Editing a nanobody against an iron-sulfur cluster assembly accessory protein

The binder covers a helix, the loop after it and a neighboring strand on an iron-sulfur cluster assembly accessory protein from a Gammaproteobacteria bacterium. This surface mixes hydrophobic side chains with exposed backbone and acidic residues.

Target sequence: MLTITADAAAFIRQSAEQGNAQGLSLRVAAQRKESGEIEYAIGFDEATDDDIEFKTADVKVIVSPVYADLLQNCVMDYAEITPGERRIIFMNPNDPAYVPPTNVSGDVPQK

Starting nanobody: QVQLVESGGGLVQPGRSLRLSCAASGYTLSFSSLAWYRQAPGKQRELVASIFVRDSTSYADSVKGRFTISRDNGKNTVYLQMNSLKPEDTAVYYCNVLLRDYWGQGTQVTVSS

Co-folded model of the target and the binder:
């Protein structure tokens, strides 16, 4: 099950309001690349009958059953990736590119 | 590094058309949600149009029927077609990727006789 931190949920709700997407759900998509790493996409969308729908941190989320297993135990957070820049990140144990947040310079960029 | 570059602005007479482009580099716009905003001098920035993951759209009432948002994923670009332009459409136009807080520097549109 994918979960969302309070910080990420607040940012998602703010973005939905700014873009007039309050009636939509957060679509989270994932694809395993040839390297074994996972590529993610997020956006606002209407649910279809084929989507898995759930709510976490008061955010409506939709994922396709095709890739839902790639997001199992994944946590979406909203975090500073470089000084002064915050973005949605995926802390996903299924992704070989996952590196826990640290104070170390030169870390591999989040996807 | 992510960059959004707006272009296509200019000075035009009322009733004419312009097409704005927002090209992204360092970020893939497919499966993204995007919006165009505008800000006139001395006014608050306002939402103009949004495009969502499967190309559903939303428009401000002031531009419905005149403006069309679209995208070309092959060119990694979002467009705003602006028809029947009015002096009230004069503003700097910005594109933004929702959920990423990426902004360009904007493109000026001036509609004047």
């Amino acid at each position: 099950m994918l979960t969302i931190t309070a910080d990420a949920a607040a940012f998602i709700r703010q973005s939905a309001e700014q873009g007039n997407a309050q009636g939509l759900s957060l679509r989270v998509a994932a694809q395993r690349k040839e390297s074994g790493e996972i590529e993610y996409a997020i956006g606002f969308d209407e649910a279809t009958d084929d989507d898995i729908e759930f709510k976490t941190a008061d955010v409506k989320v939709i994922v396709s059953p095709v890739y839902a297993d790639l997001l199992q135990n994944c946590v979406m957070d909203y975090a500073e990736i470089t000084p002064g820049e915050r973005r949605i990140i995926f802390m996903n144990p299924n992704d070989p590119a996952y590196v826990p947040p640290t104070n170390v310079s030169g870390d591999v960029p989040q996807k | 590094q992510v960059q959004l570059v707006e272009s296509g602005g200019g000075l035009v007479q009322p009733g004419r058309s312009l097409r704005l482009s927002c090209a992204a580099s360092g970020y893939t716009l497919s499966f993204s949600s995007l919006a165009w905003y505008r800000q006139a001098p001395g006014k608050q920035r306002e939402l103009v149009a949004s495009i969502f993951v499967r190309d559903s759209t939303s428009y401000a009432d002031s531009v419905k029927g005149r403006f069309t948002i679209s995208r070309d994923n092959g060119k990694n670009t979002v467009y705003l077609q602006m028809n029947s332009l009015k002096p009230e459409d004069t503003a700097v136009y910005y594109c933004n990727v929702l959920l990423r807080d990426y902004w360009g520097q904007g493109t000026q549109v001036t509609v004047s006789s």

Numbering is sequential along each chain, with no antibody scheme applied. Structures and outcomes are all computed, each effect reflecting how a predicted interface scores rather than any measurement.

Initially, the nanobody's Ser33 (CDR1) and Val53 (CDR2) hydrogen bond to the backbone of the target's Phe44, while its Phe52 (CDR2), Leu98 and Leu99 (CDR3) gather around that residue. Each mutant is made from and compared with the incumbent, the best design so far.

With R54T in CDR2 and D101E in CDR3, predicted binding is greatly reduced. The binder's Arg54 had a salt bridge to the target's Asp45 and a hydrogen bond to its Glu46 backbone, whereas Asp101 had no steady partner. Threonine cannot supply the charge, but the mutant has no reliable placement, leaving the cause open.

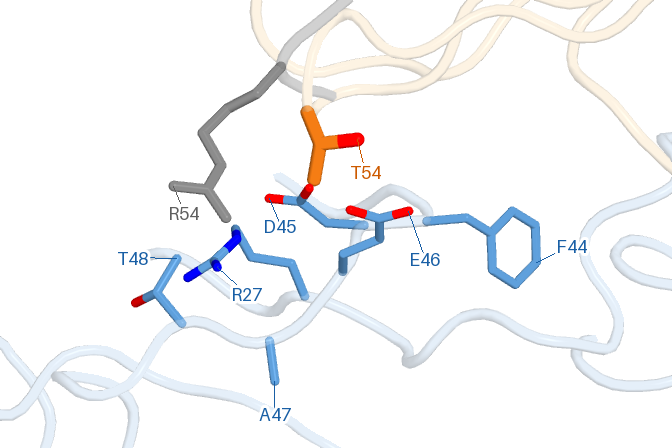
R54T is laid onto the earlier pose near the target's Arg27, Asp45 and Glu46, with the old side chain gray, the new one orange and target residues blue. The close-ups each come from a single predicted structure, whose polar contacts are dashed; a bond that most other predictions lack is treated as absent in the text.

The CDR1 pair S32N and S33T comes out far behind in the prediction. Asn32 gains a hydrogen bond to the target's Ile42 backbone, and Thr33 keeps the one to Phe44. However, the binder's Tyr37, Leu47 and Leu98 lose contacts along the target's Gln18 to Asn20, suggesting that a closer hold on the strand comes at the helix end's expense.

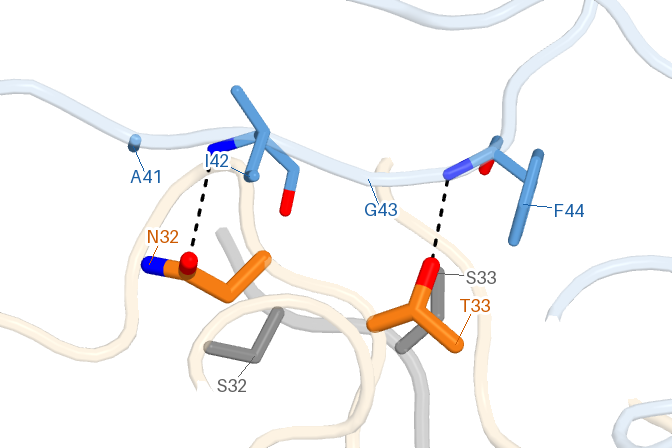
S32N and S33T appear beside the target's Ala41 to Phe44.

L98F with L99Y is computed to be strongly unfavorable. The binder's Leu98 lay against the target's Gly19 and Phe44, and Leu99 sat between helix and strand among Ile12, Ser15, Leu26 and Ile42. Two aromatic rings may be too bulky here, though no dependable pose emerges.

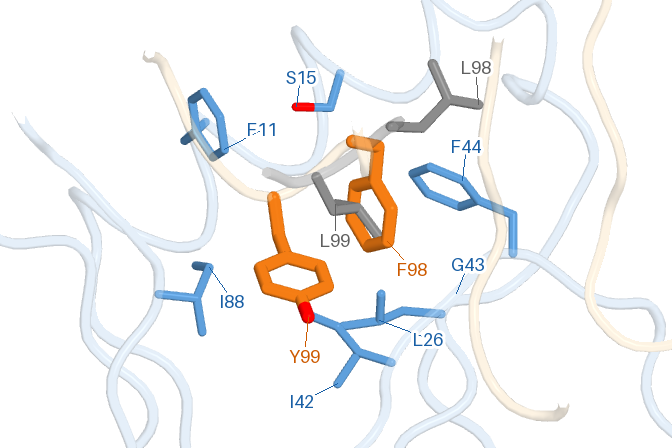
L98F and L99Y are shown with the target's Ser15, Leu26, Ile42 and Phe44.

R54L plus L99F underperforms badly in silico. Leucine cannot form a salt bridge with the target's Asp45, and a ring again replaces the binder's aliphatic Leu99. Either could explain why the complex becomes uncertain.

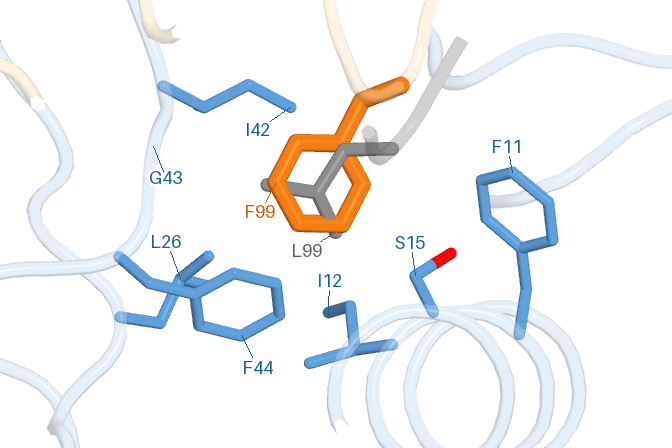
L99F is shown among the target's Ile12, Leu26, Ile42 and Phe44.

The CDR2 mutant V53I, R54G is far inferior by the score. The binder adopts another pose, with Ile53 against the target's Phe11 and Ile42 and Gly54 just grazing Phe11. The backbone pairing with Phe44 and the salt bridge both disappear, so this loop plausibly helps set the orientation.

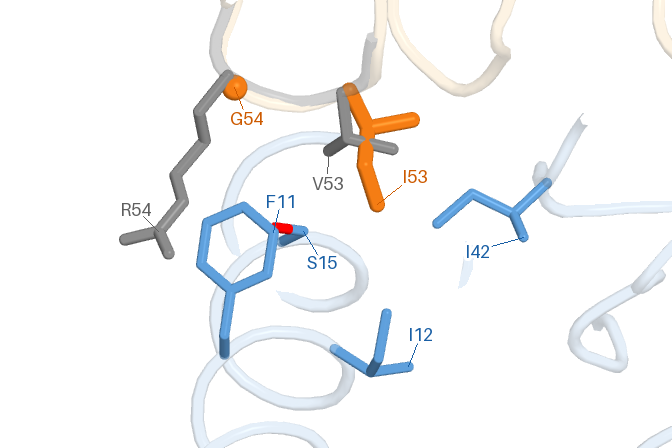
V53I and R54G appear by the target's Phe11 and Ile42, with the old binder laid onto the new pose.

R54S and L99M together come out behind in the prediction. Ser54 trades the salt bridge for hydrogen bonds to the target's Asp45. Flexible Met99 keeps leucine's packing partners but loses the backbone hydrogen bond to the target's Ser15. The site is preserved, perhaps explaining the more moderate setback.

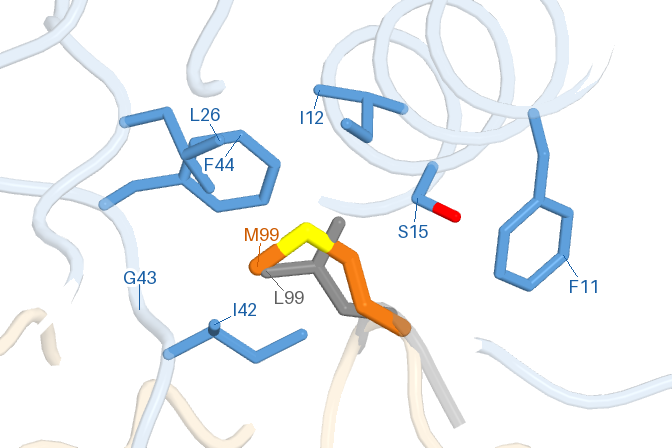
L99M is shown among the target's Ile12, Ser15, Leu26 and Phe44.

For R54F with L98M, predicted binding is sharply reduced. The pose changes: Phe54 moves into the target's hydrophobic patch around Phe11, Ile42 and Phe44, while Met98 shifts to Glu39 and Ala41. The new ring may be competing for the surface CDR3 had occupied.

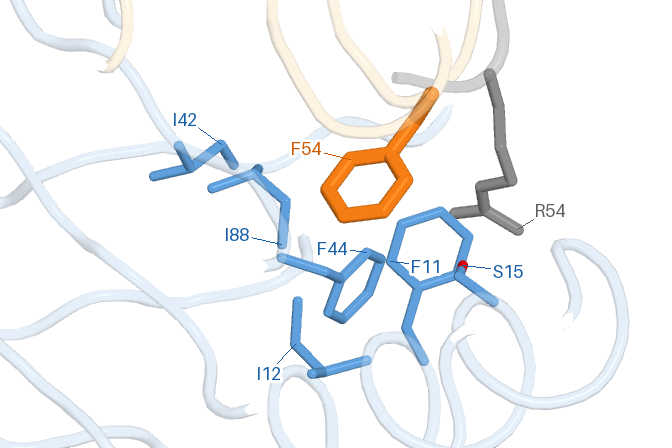
R54F appears by the target's Phe11, Ile42, Phe44 and Ile88, with the old binder laid onto the new pose.

S58A in CDR2 and L98I in CDR3 prove highly unfavorable in the computation. Alanine lacks the hydroxyl that bonded to the target's Asn20. Ile98, branched near its backbone, retains the target's Phe44 but misses Gly19, and the binder's Leu99 loses its bond to Ser15. These losses all fall around the helix end.

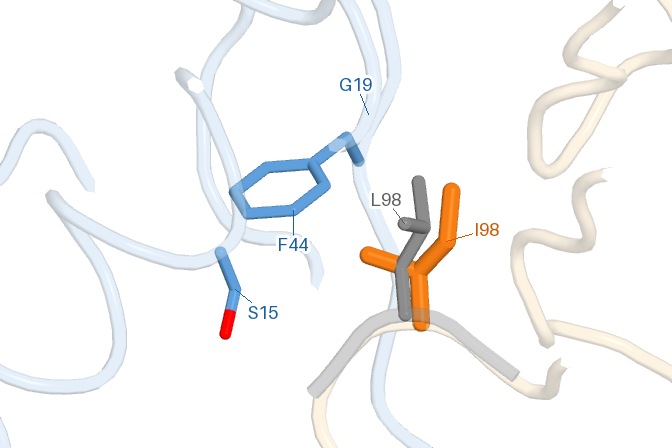
L98I is shown with the target's Ser15, Gly19 and Phe44.

F52Y with the CDR3 edit R100V outperforms the incumbent in silico. Tyr52 preserves the ring's contacts with the target's Ala21, Leu24 and Phe44, and adds hydrogen bonding to the Gly19 and Asn20 backbone. Val100 only brushes the target's Phe11, where arginine had no steady contact. The added hydroxyl is the likelier contributor, though it is not tested alone. Both edits carry forward.

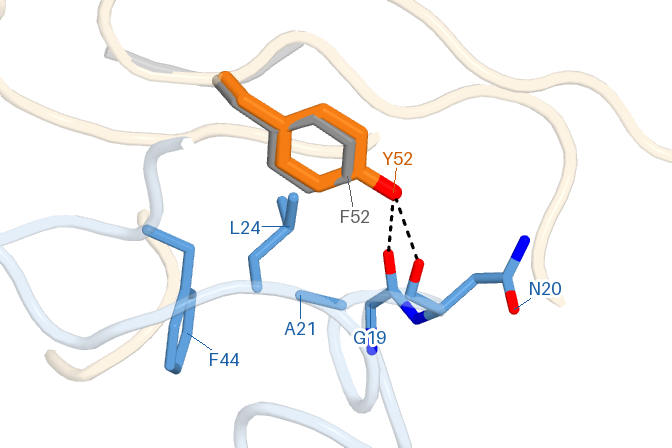
F52Y is shown with the target's Gly19, Asn20, Ala21, Leu24 and Phe44.

Y52L combined with D101E is much inferior by the score, and the binder cannot be placed reliably. Leucine lacks both the ring and the hydroxyl that met the target's loop. Glutamate also lengthens the binder's Asp101, which now rests on the target's Phe11, so both edits are suspects.

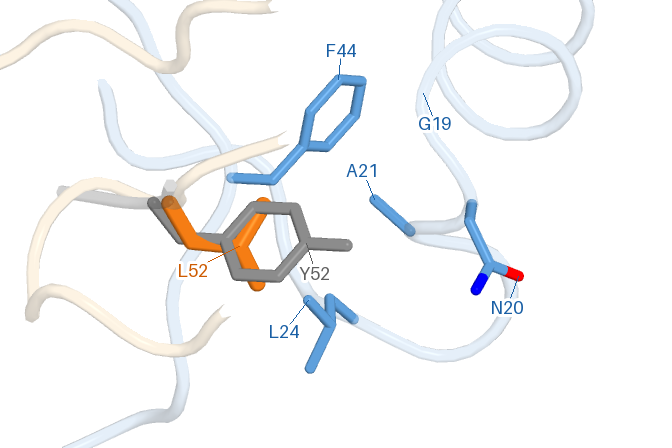
Y52L is shown with the target's Gly19, Asn20, Leu24 and Phe44.

With L99I and V100A, predicted binding is improved. Ile99 gives up the target's Ile12 and Leu26 but holds Ile42 to Phe44 and the bond to Ser15. The backbones of the binder's Ala100 and Asp101 now hydrogen bond to the target's Arg87, which Tyr102 also touches. Despite lost contacts at the binder's Phe31 and Leu47, CDR3 seems better seated. This mutant becomes the incumbent.

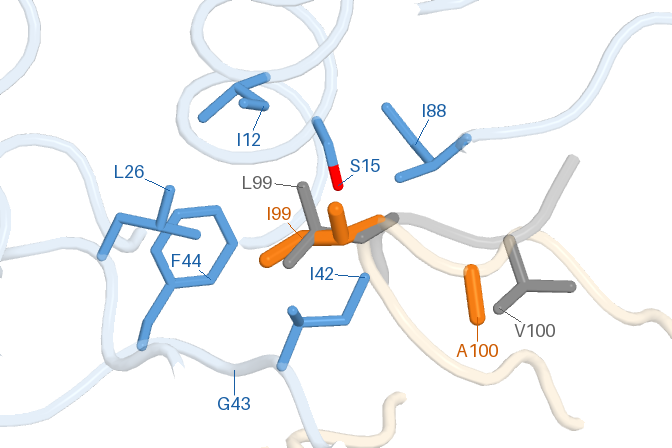
L99I and V100A appear with the target's Ser15, Ile42, Phe44 and Ile88.

T28R in CDR1 with L98S falls far behind in the prediction. Arg28 gains a salt bridge to the target's Glu39, but Ser98 hardly reaches Phe44 and leaves Gly19, and the binder's Ile99 loses its bond to Ser15. A peripheral charge pair apparently cannot replace central hydrophobic packing.

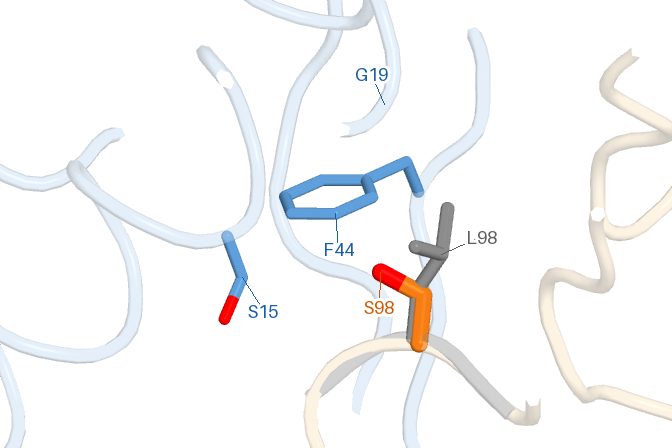
L98S is shown with the target's Ser15, Gly19 and Phe44.

R54N paired with L98M is computed to be favorable. Asn54 bonds through its backbone to the target's Asp45, giving up the salt bridge but also removing a positive charge near the target's Arg27. Met98 keeps the target's Gly19 and Phe44, while the binder's Ile99 loses its bond to Ser15. The contacts do not clearly explain the gain, though they show that neither lost interaction is essential. Both edits join the incumbent.

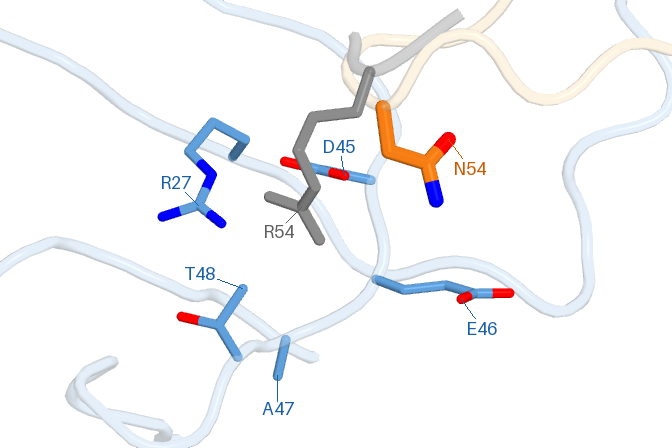
R54N is shown near the target's Arg27, Asp45 and Glu46.

Y52S and Y102T underperform by a wide margin in silico, leaving no credible pose. Both keep a hydroxyl but discard a ring, one from the target's Ala21, Leu24 and Phe44 and the other from its Arg87. The short replacements probably cannot span those gaps.

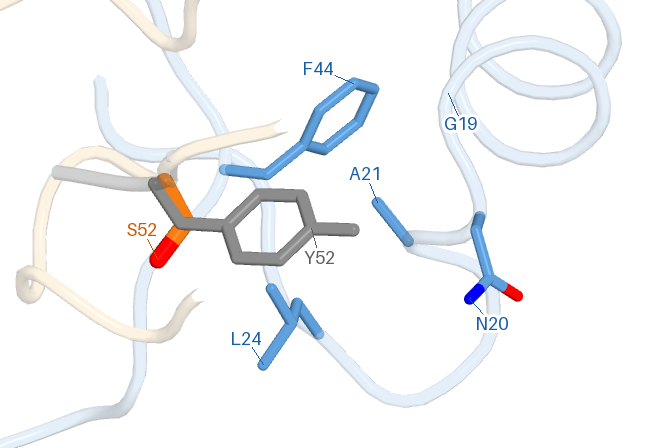
Y52S is laid onto the earlier pose by the target's Gly19, Asn20, Leu24 and Phe44.

Under M98L and D101Y, predicted binding is heavily reduced, and the placement is uncertain. Leucine served at binder position 98 in earlier incumbents, so suspicion falls more on the bulky Tyr101, replacing an aspartate that lay against the target's Phe11 and bonded to Arg87.

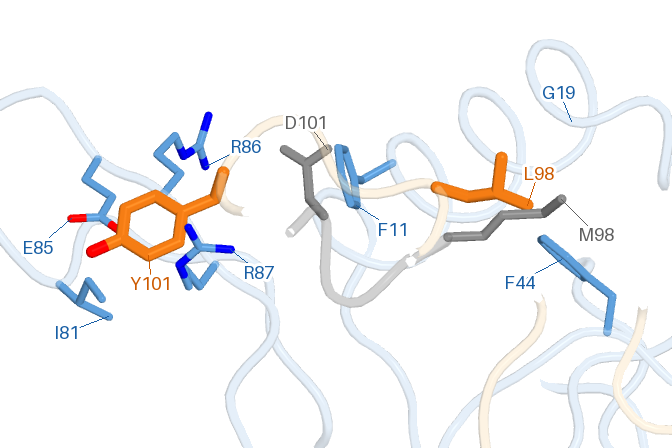
M98L and D101Y are laid onto the earlier pose near the target's Phe11, Gly19, Phe44 and Arg87.

S33L with V53N is markedly inferior by the score. Both original residues bonded to the target's Phe44 backbone. Leucine removes a hydroxyl and adds bulk, while asparagine puts a polar group where valine lay along the strand. Without a trustworthy pose, their effects remain unclear.

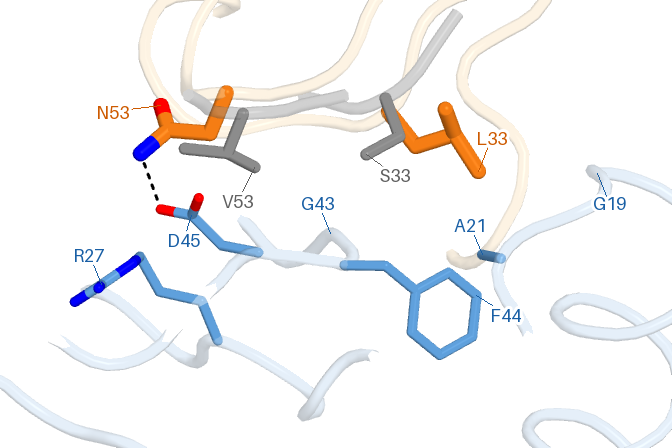
S33L and V53N appear with the target's Gly43, Phe44 and Asp45.

Y52M plus S58I comes out behind in the prediction. Met52 still contacts the target's Ala21, Leu24 and Phe44, and Ile58 touches Asn20, but the hydrogen bonds from both positions vanish. Hydrophobic contact alone seems a poorer match for this loop.

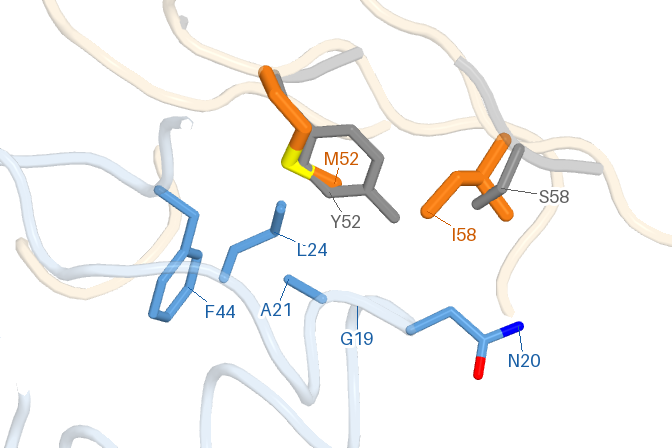
Y52M and S58I appear with the target's Gly19, Asn20, Ala21 and Phe44.

The best design overall carries F52Y, R54N, L98M, L99I and R100A. It is far superior to the start by the score, and its interface is predicted with confidence.

Final nanobody: QVQLVESGGGLVQPGRSLRLSCAASGYTLSFSSLAWYRQAPGKQRELVASIYVNDSTSYADSVKGRFTISRDNGKNTVYLQMNSLKPEDTAVYYCNVMIADYWGQGTQVTVSS

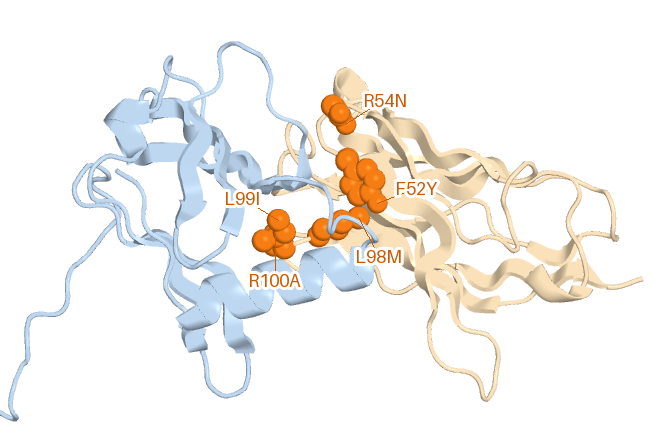
The final complex shows the target in pale blue and the binder in pale orange, with side chains that differ from the start as orange spheres.

The predictions favor a binder that surrounds the target's Phe44 with hydrophobic side chains while bonding to nearby backbone. On the nanobody, that means Ser33 and Val53 along the strand, methionine or leucine at 98, and an aliphatic residue, preferably isoleucine, at 99. At the helix end and loop, they favor Tyr52 for both ring and hydroxyl, supported by hydrogen bonds from Tyr37, Ser50 and Ser58. Neutral, polar Asn54 suits the target's Asp45, and Ala100, Asp101 and Tyr102 line up with its Arg87.

Because edits came in pairs, the cautions are inferences. The predictions disfavor aromatics at binder positions 98 and 99, large hydrophobic residues at 54, enlarging Asp101, removing the ring at 52, and gaining peripheral contacts at the cost of those around the target's Gly19 and Phe44.